# Fitting a nanobody to a lipocalin-like protein

How does a binder grip a surface where charged, polar and oily side chains lie side by side? Covering the oily groups is favorable, but polar neighbors buried along with them need new partners in place of water. That is the problem posed by the strands and loops of this site, on a lipocalin-like domain-containing protein from Flavobacteriaceae.

Target sequence: MKKLLYVLVIISLWTASNCSKIPENNDPIIGIWSKEEQNEKNSKLRQEWIFNDAYLGRHHQYQDNQKIVQTDFKWSQEEGVYTLTYPGTEMLNDKVRMQTAIDIEMLEDLQGNLFALRDSLWLCCD

Starting nanobody: QVQLVESGGGLVQPGGSLRLSCAASGFTLSTYTVGWFRQDPGKEREFVAALNWDGDDTAYADSVKGRFTISRDNAKNTLYLQMNNPKPEDTAVYYCARAKFSSYFSSGFAIDYWGQGTQVTVSS

Predicted complex (target, then binder):
Amino acid sequence: MKKLLYVLVIISLWTASNCSKIPENNDPIIGIWSKEEQNEKNSKLRQEWIFNDAYLGRHHQYQDNQKIVQTDFKWSQEEGVYTLTYPGTEMLNDKVRMQTAIDIEMLEDLQGNLFALRDSLWLCCD
Amino acid sequence: QVQLVESGGGLVQPGGSLRLSCAASGFTLSTYTVGWFRQDPGKEREFVAALNWDGDDTAYADSVKGRFTISRDNAKNTLYLQMNNPKPEDTAVYYCARAKFSSYFSSGFAIDYWGQGTQVTVSS
């Protein structure tokens, strides 16, 4: 029990250490971003985007806490504009910019609407 | 105040063509994600095509890719669906729809306005 716990802790520290090393891609968008909203029927939609250092990501949509979409995306950045594409799906591309206001990191679409907020670490580990 | 009015439906033979129109009023098409759904009697509406607010990004259901084309005319505030090489399974009521967010469009979640629909019948 204690040896298994130490191995799990070491593995967690090792993976966190690898995430903090100088990767080939260290773009500030890497991480988890989310948005929650309600439609007119009081149904909640929560979306999350998980950007990794390989210019790929995972996108989830939850309706009333039930996952209804799980898909991969590709991302790229040119001159501060991030383009997200969802190959093999019926989803349109997204184009966003990073913005920071009063220690809140956000993604906005090119019309200035809120796209997503950076998630806290504990939401990331669901 | 917001209206979406479809027109251009009717009878078409397989292999022919038909163009649907959706006249928008009360808002500007180029500020929303817009598109088309269709519905057979007794079934749920299914996604057909979408056009992003900037007009350069489109999405299509696999069943219509290569045959249907979505477009718009900003001067007329009108959305179009060009239906080439229609098949009998394309027979349905076609609805114009609007949403604030592009990533929700094909799921139907964020659709806030629907047109009344226009019937398309593809003869056998």

Numbering is sequential along each chain, not by an antibody scheme. All structures and outcomes here are computed: plausible, but unverified by experiment. Each mutant is built from and compared with the working design, the best so far. Substitutions are always in the binder.

## D57S

Does D57S strengthen or weaken the complex?

Prediction: It strengthens it, and D57S is kept. In CDR2, serine preserves aspartate's contacts with target Leu92 and Asn93, including the hydrogen bond to the Asn93 backbone, so the charge appears unnecessary. Binder Asp56 also gains a salt bridge to target Lys95, and binder Ala59 reaches target Glu90.

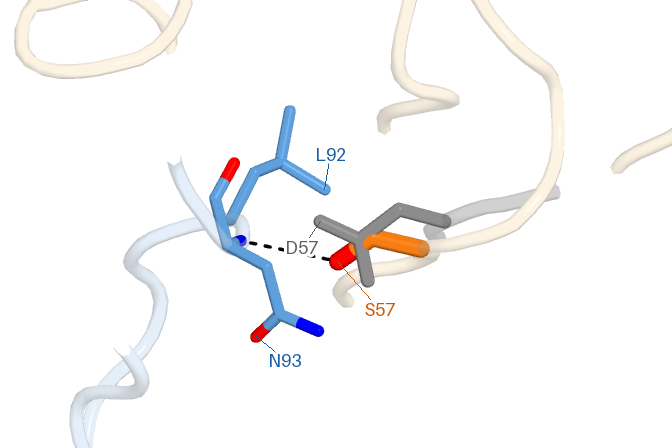
D57S beside target Leu92 and Asn93, with the old side chain gray, the new one orange and target residues blue. In every panel, a dashed line is a polar contact in that particular model; the description keeps to bonds found in a majority of the models.

## S103Y and Y104K

Should I prioritize S103Y with Y104K?

Prediction: No, binding falls sharply. In CDR3, binder Ser103 hydrogen-bonds to target Gln47 and Gln61, while binder Tyr104 rests against those residues and Leu45. The mutant cannot be placed reliably, and neither substitution can be singled out.

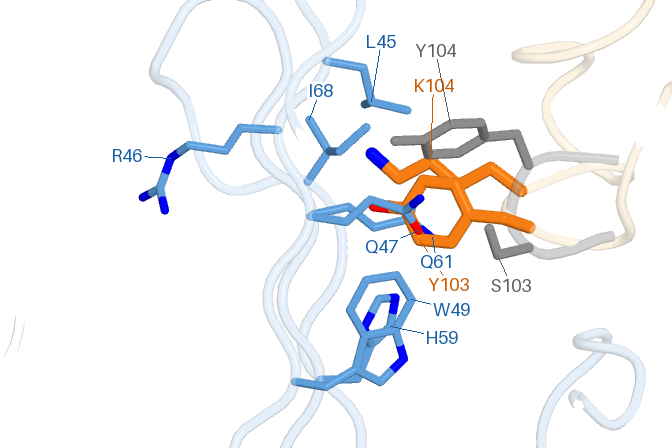
S103Y and Y104K, overlaid on the earlier pose, near target Leu45, Gln47 and Gln61.

## Y104G

Does Y104G weaken or strengthen binding?

Prediction: It weakens it. Glycine removes the ring lying against target Leu45, Gln47 and Gln61, and no dependable pose emerges. Lost packing and a floppier loop could both contribute.

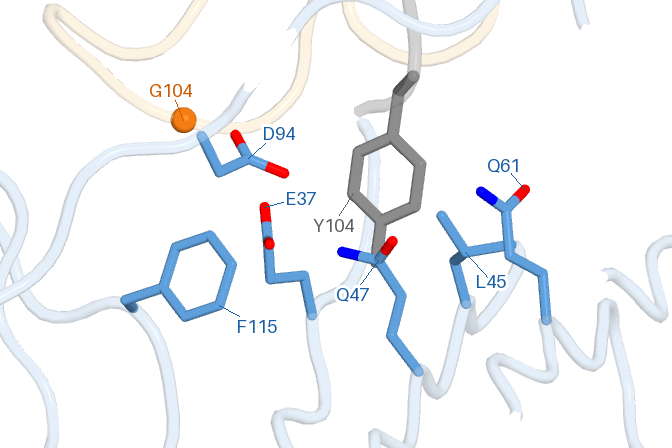
Y104G, overlaid on the earlier pose, near target Leu45, Gln47 and Gln61.

## N52S

Is the effect of N52S on affinity positive, negative or null?

Prediction: Positive, so N52S stays. This CDR2 position gives up its hydrogen bond to the target Asn93 backbone and only grazes target Leu92. Binder Tyr104 shifts from target Leu45 and Gln47 toward Val69 and Met91. The smaller residue may let the binder settle differently, though the contacts offer no clear explanation.

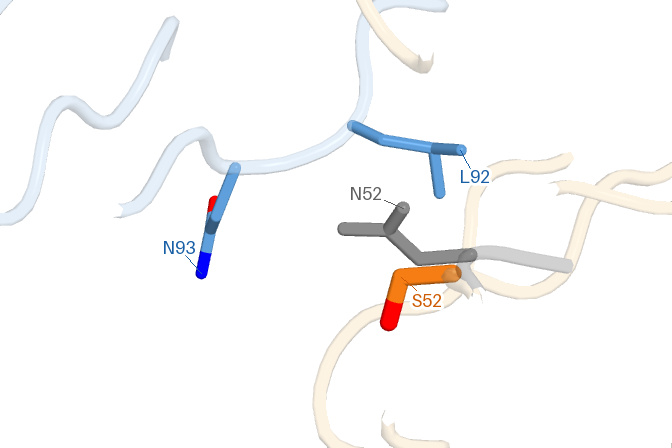
N52S near target Leu92 and Asn93.

## Y104G with Ser52 in place

Should I worry about Y104G now?

Prediction: Yes, binding is much worse. The tyrosine contacts target Gln61, Val69 and Met91, whereas glycine merely brushes target Asp94 and Phe115 in a different pose. The ring probably helps hold the binder's orientation.

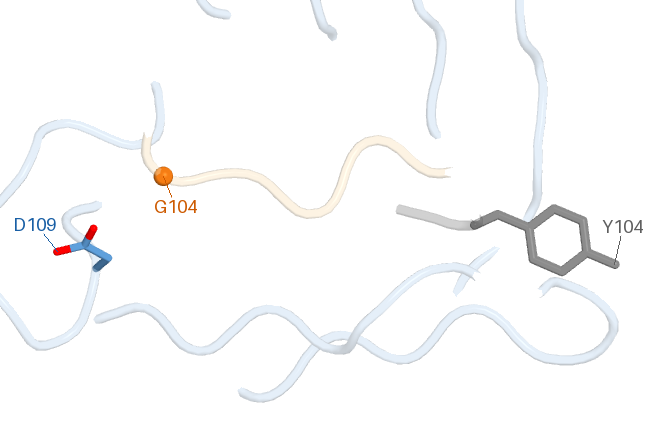
Y104G near target Asp109, with the old binder overlaid on the new pose.

## S106R

Does S106R strengthen or weaken the complex?

Prediction: It weakens it. The CDR3 serine hardly meets target Glu90, while arginine forms a salt bridge with it. However, binder Asp62 also comes close to that glutamate, and repulsion between the acids may outweigh the gain.

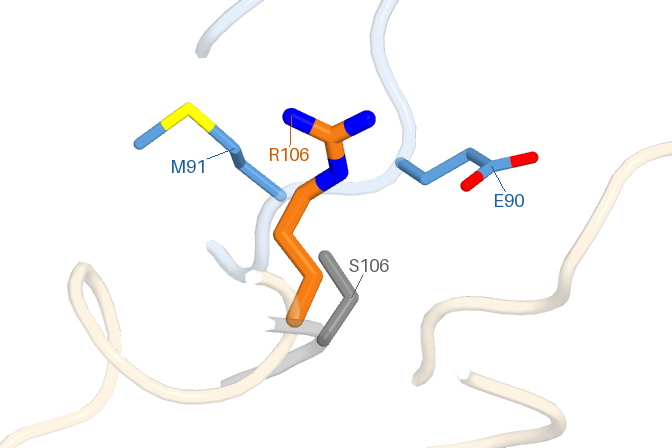
S106R beside target Glu90 and Met91.

## S103Y

Is S103Y alone worth prioritizing?

Prediction: No, binding falls. Serine's hydrogen bond, at this stage to target Asp94, gives way to tyrosine's bonds with target Lys35 and Glu37 and contacts with Gln47 and Phe115. Despite these new partners, the ring may be too bulky for the loop to sit well.

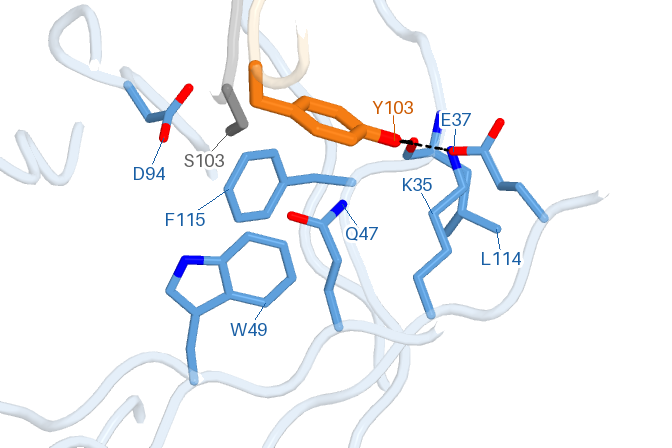
S103Y among target Lys35, Glu37, Gln47, Asp94 and Phe115.

## S57L

Does S57L weaken or strengthen binding?

Prediction: It weakens it greatly, leaving the pose uncertain. Both aspartate and serine here hydrogen-bond to the target Asn93 backbone. Leucine's side chain cannot, which suggests this spot needs a small polar group.

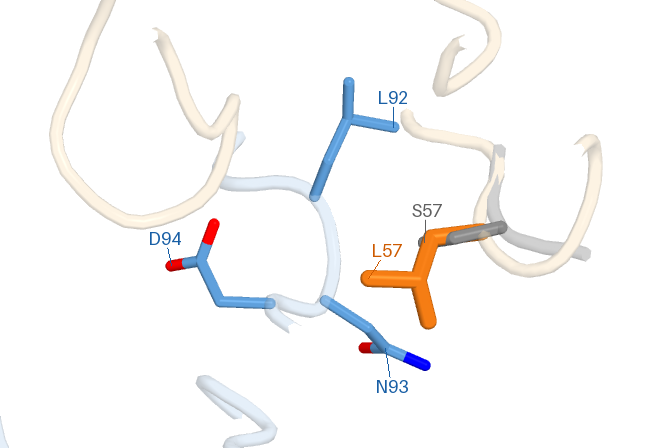
S57L, overlaid on the earlier pose, near target Leu92, Asn93 and Asp94.

## F101S and S107N

Together, are F101S and S107N positive, negative or null for affinity?

Prediction: Positive, and both enter the working design. In CDR3, position 101 loses its contact with target Asn113, while the previously unengaged position 107 hydrogen-bonds to target Gln61. Binder Ser103 gains a backbone bond to Gln61, and binder Tyr104 moves onto target Glu37 and Leu45. This mutant alone cannot apportion credit.

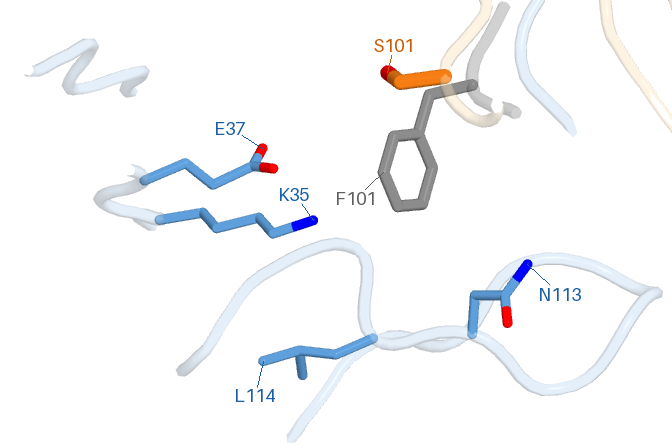
F101S near target Lys35, Glu37, Asn113 and Leu114.

## N107S

Should I worry about N107S?

Prediction: No, it enhances binding and is kept. Restoring serine reduces the hydrogen bond with target Gln61 to a glancing contact, so that bond seems not to pay for itself. This reversal also isolates F101S as the useful half of the pair, perhaps because losing the ring lets CDR3 reseat.

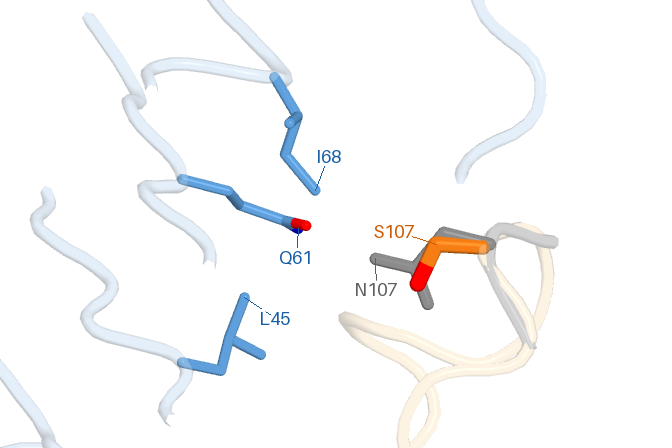
N107S near target Leu45, Gln61 and Ile68.

## Y104G with Ser101 in place

Does Y104G strengthen or weaken this complex?

Prediction: It weakens it. Tyrosine's packing against target Glu37 and Leu45 dwindles to faint contact with Gln47 and Gln61. Binder Ser103 and Phe109 lose backbone hydrogen bonds to target Gln61 and Asn39, respectively, suggesting that the ring braces the surrounding loop.

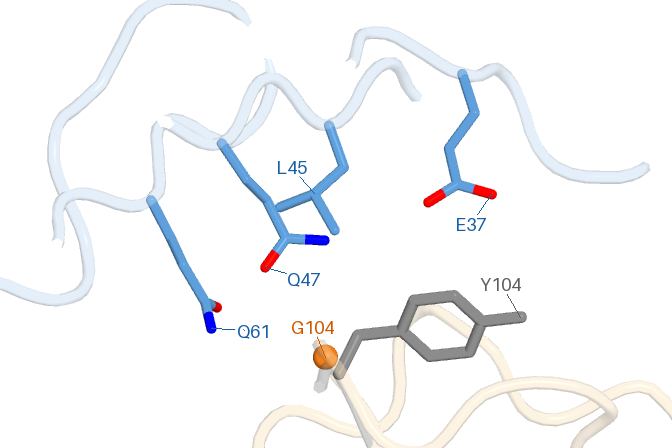
Y104G near target Glu37, Leu45, Gln47 and Gln61.

## T33Y and V34M

Should I prioritize T33Y with V34M?

Prediction: No, binding drops. In CDR1, tyrosine presses against target Leu92, which threonine only skims, while position 34 has no lasting target contact either way. Binder Ser103 loses its backbone bond to target Gln61, so the added bulk may disturb CDR3.

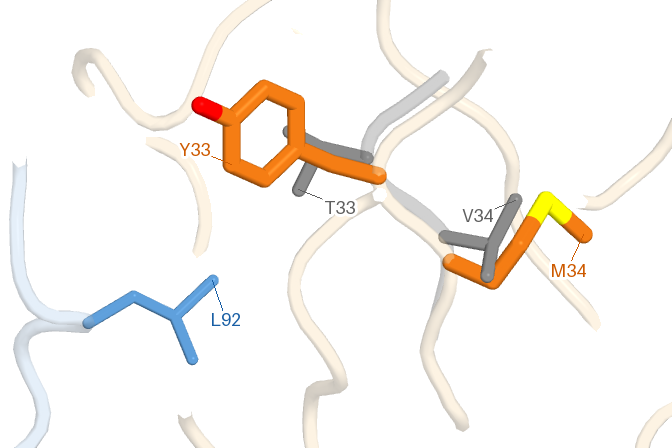
T33Y and V34M, shown with target Leu92.

## T31D and Y104G

Do T31D and Y104G together weaken or strengthen binding?

Prediction: They weaken it. CDR1 position 31 retains its backbone hydrogen bond to target Gln111. Glycine again forfeits target Glu37 and Leu45, the same CDR3 backbone bonds disappear, and binder Asp62 nears the like-charged target Glu90. Aspartate does not rescue the missing ring.

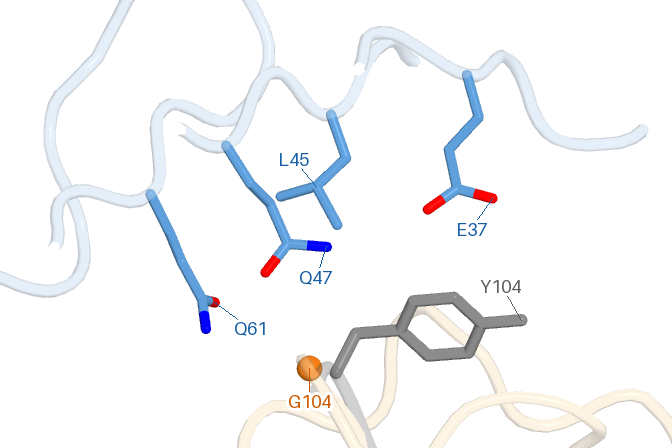
Y104G, in the double mutant, near target Glu37, Leu45, Gln47 and Gln61.

## T31D

Is the effect of T31D alone positive, negative or null?

Prediction: Negative. The backbone bond to target Gln111 survives, so the contacts do not account for the loss. An added charge without a partner is one possible cost.

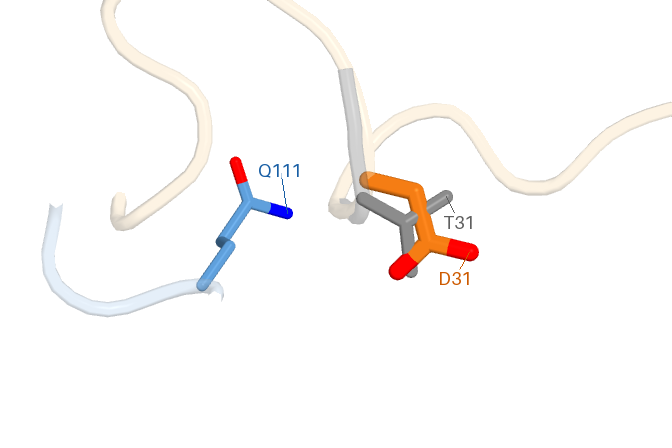
T31D beside target Gln111.

## T33Y

Is T33Y on its own cause for worry?

Prediction: Yes, binding worsens severely. Closer contact with target Leu92 again comes with loss of the bond between binder Ser103 and target Gln61. Tyrosine thus does harm without V34M, which may have softened the damage earlier.

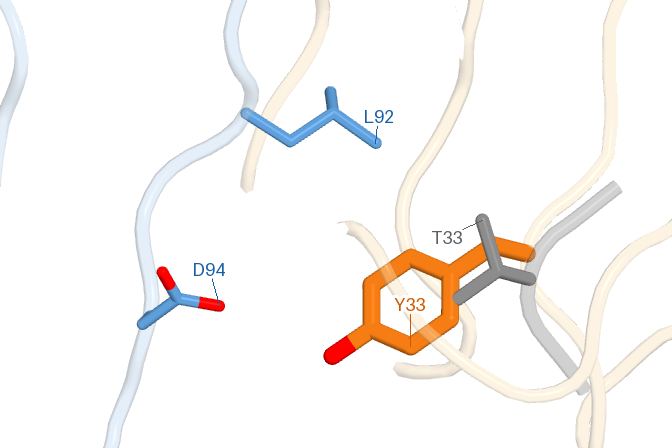
T33Y near target Leu92 and Asp94.

## S103D

Does S103D strengthen or weaken the complex?

Prediction: It weakens it greatly. Aspartate still hydrogen-bonds to target Gln47 and adds a salt bridge to target Lys35, but it loses the backbone bond to Gln61 and sits close to target Glu37. Binder Tyr104 and Phe109 both leave Glu37, consistent with repulsion displacing the loop.

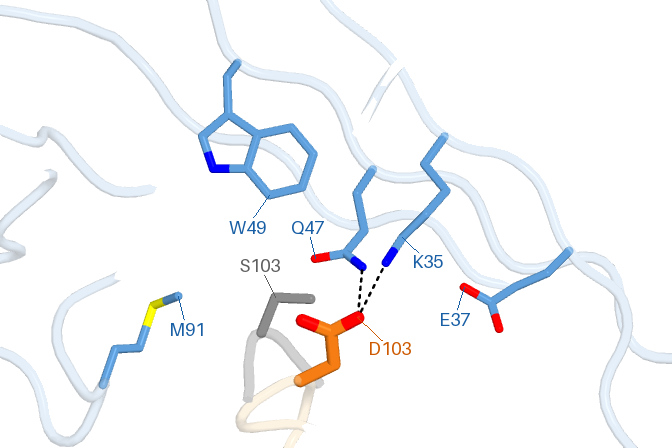
S103D among target Lys35, Glu37 and Gln47.

## F109Y

Does F109Y deserve priority?

Prediction: No, binding declines. This CDR3 phenylalanine nestles among target Glu37, Gln38, Asn39, Ser43, Lys44, Leu45 and Gln63. Tyrosine hydrogen-bonds to Gln63 and reaches target Ile68, but abandons the rest, including the backbone bond to Asn39. The hydroxyl apparently does not fit the original niche.

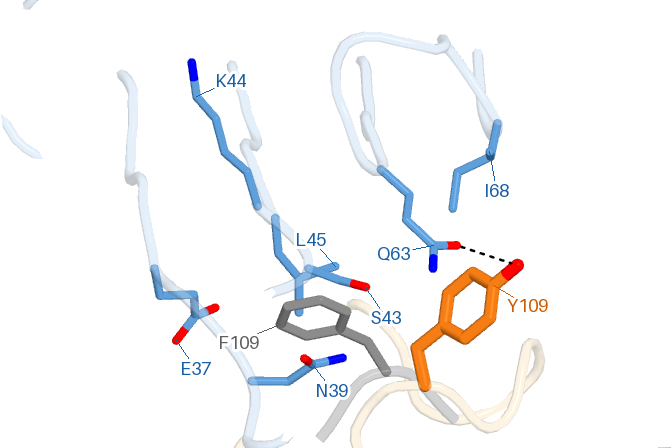
F109Y among target Glu37, Asn39, Leu45, Gln63 and Ile68.

## W53V

Does W53V weaken or strengthen binding?

Prediction: It weakens it. Both side chains contact target Gln111 from CDR2, and binder Ser52 now meets target Leu92. Valine probably covers less surface than tryptophan's broad ring.

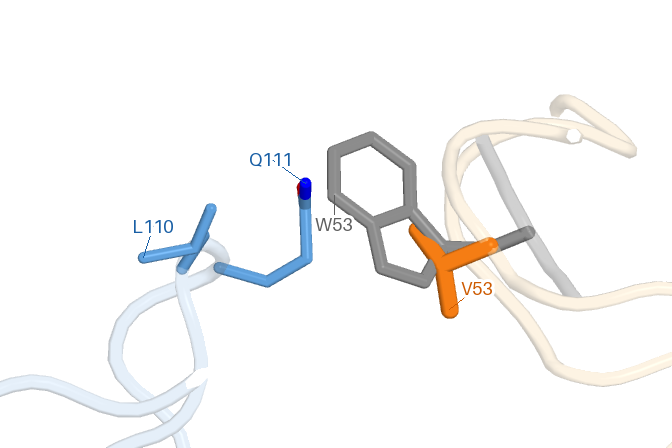
W53V beside target Leu110 and Gln111.

## What does this target want from a binder?

The best design overall carries N52S, D57S and F101S. It has a confidently modelled interface and is predicted to bind far better than the starting nanobody.

Final sequence: QVQLVESGGGLVQPGGSLRLSCAASGFTLSTYTVGWFRQDPGKEREFVAALSWDGDSTAYADSVKGRFTISRDNAKNTLYLQMNNPKPEDTAVYYCARAKSSSYFSSGFAIDYWGQGTQVTVSS

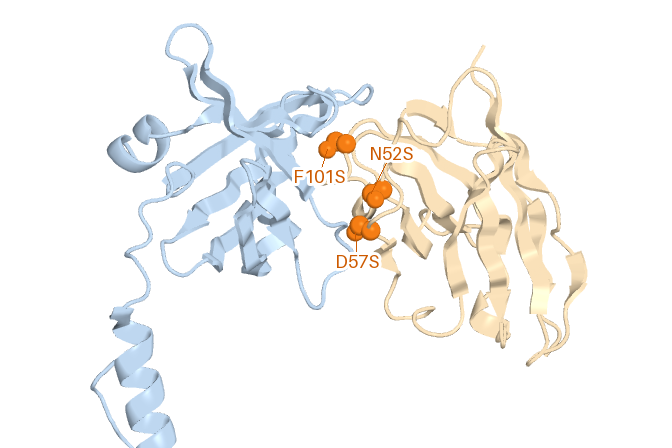
The final complex, with the target pale blue, the binder pale orange and side chains changed from the start as orange spheres.

The predictions favor aromatic anchors at three binder positions: Tyr104 against target Glu37 and Leu45, Phe109 in the niche around target Asn39 and Leu45, and Trp53 against target Gln111. They favor small polar residues nearby, with binder Ser57 bonding to the target Asn93 backbone, Ser103 to target Gln47 and Gln61, and serine at 52, 101, 106 and 107.

Other modelled contacts go untested by substitution. Binder Phe47, Ala50 and Ala59 cover target Glu90 and Leu92, binder Ser102 bonds to target Asp94, and binder Asp54 and Asp56 pair with target Lys95.

The predictions argue against tyrosine at binder positions 33, 103 and 109, leucine at 57, aspartate at 31 or 103, arginine at 106, and shrinking the anchors. Here, a new hydrogen bond or salt bridge often comes with weaker predicted binding, so each is best judged by what happens to the rest of the interface.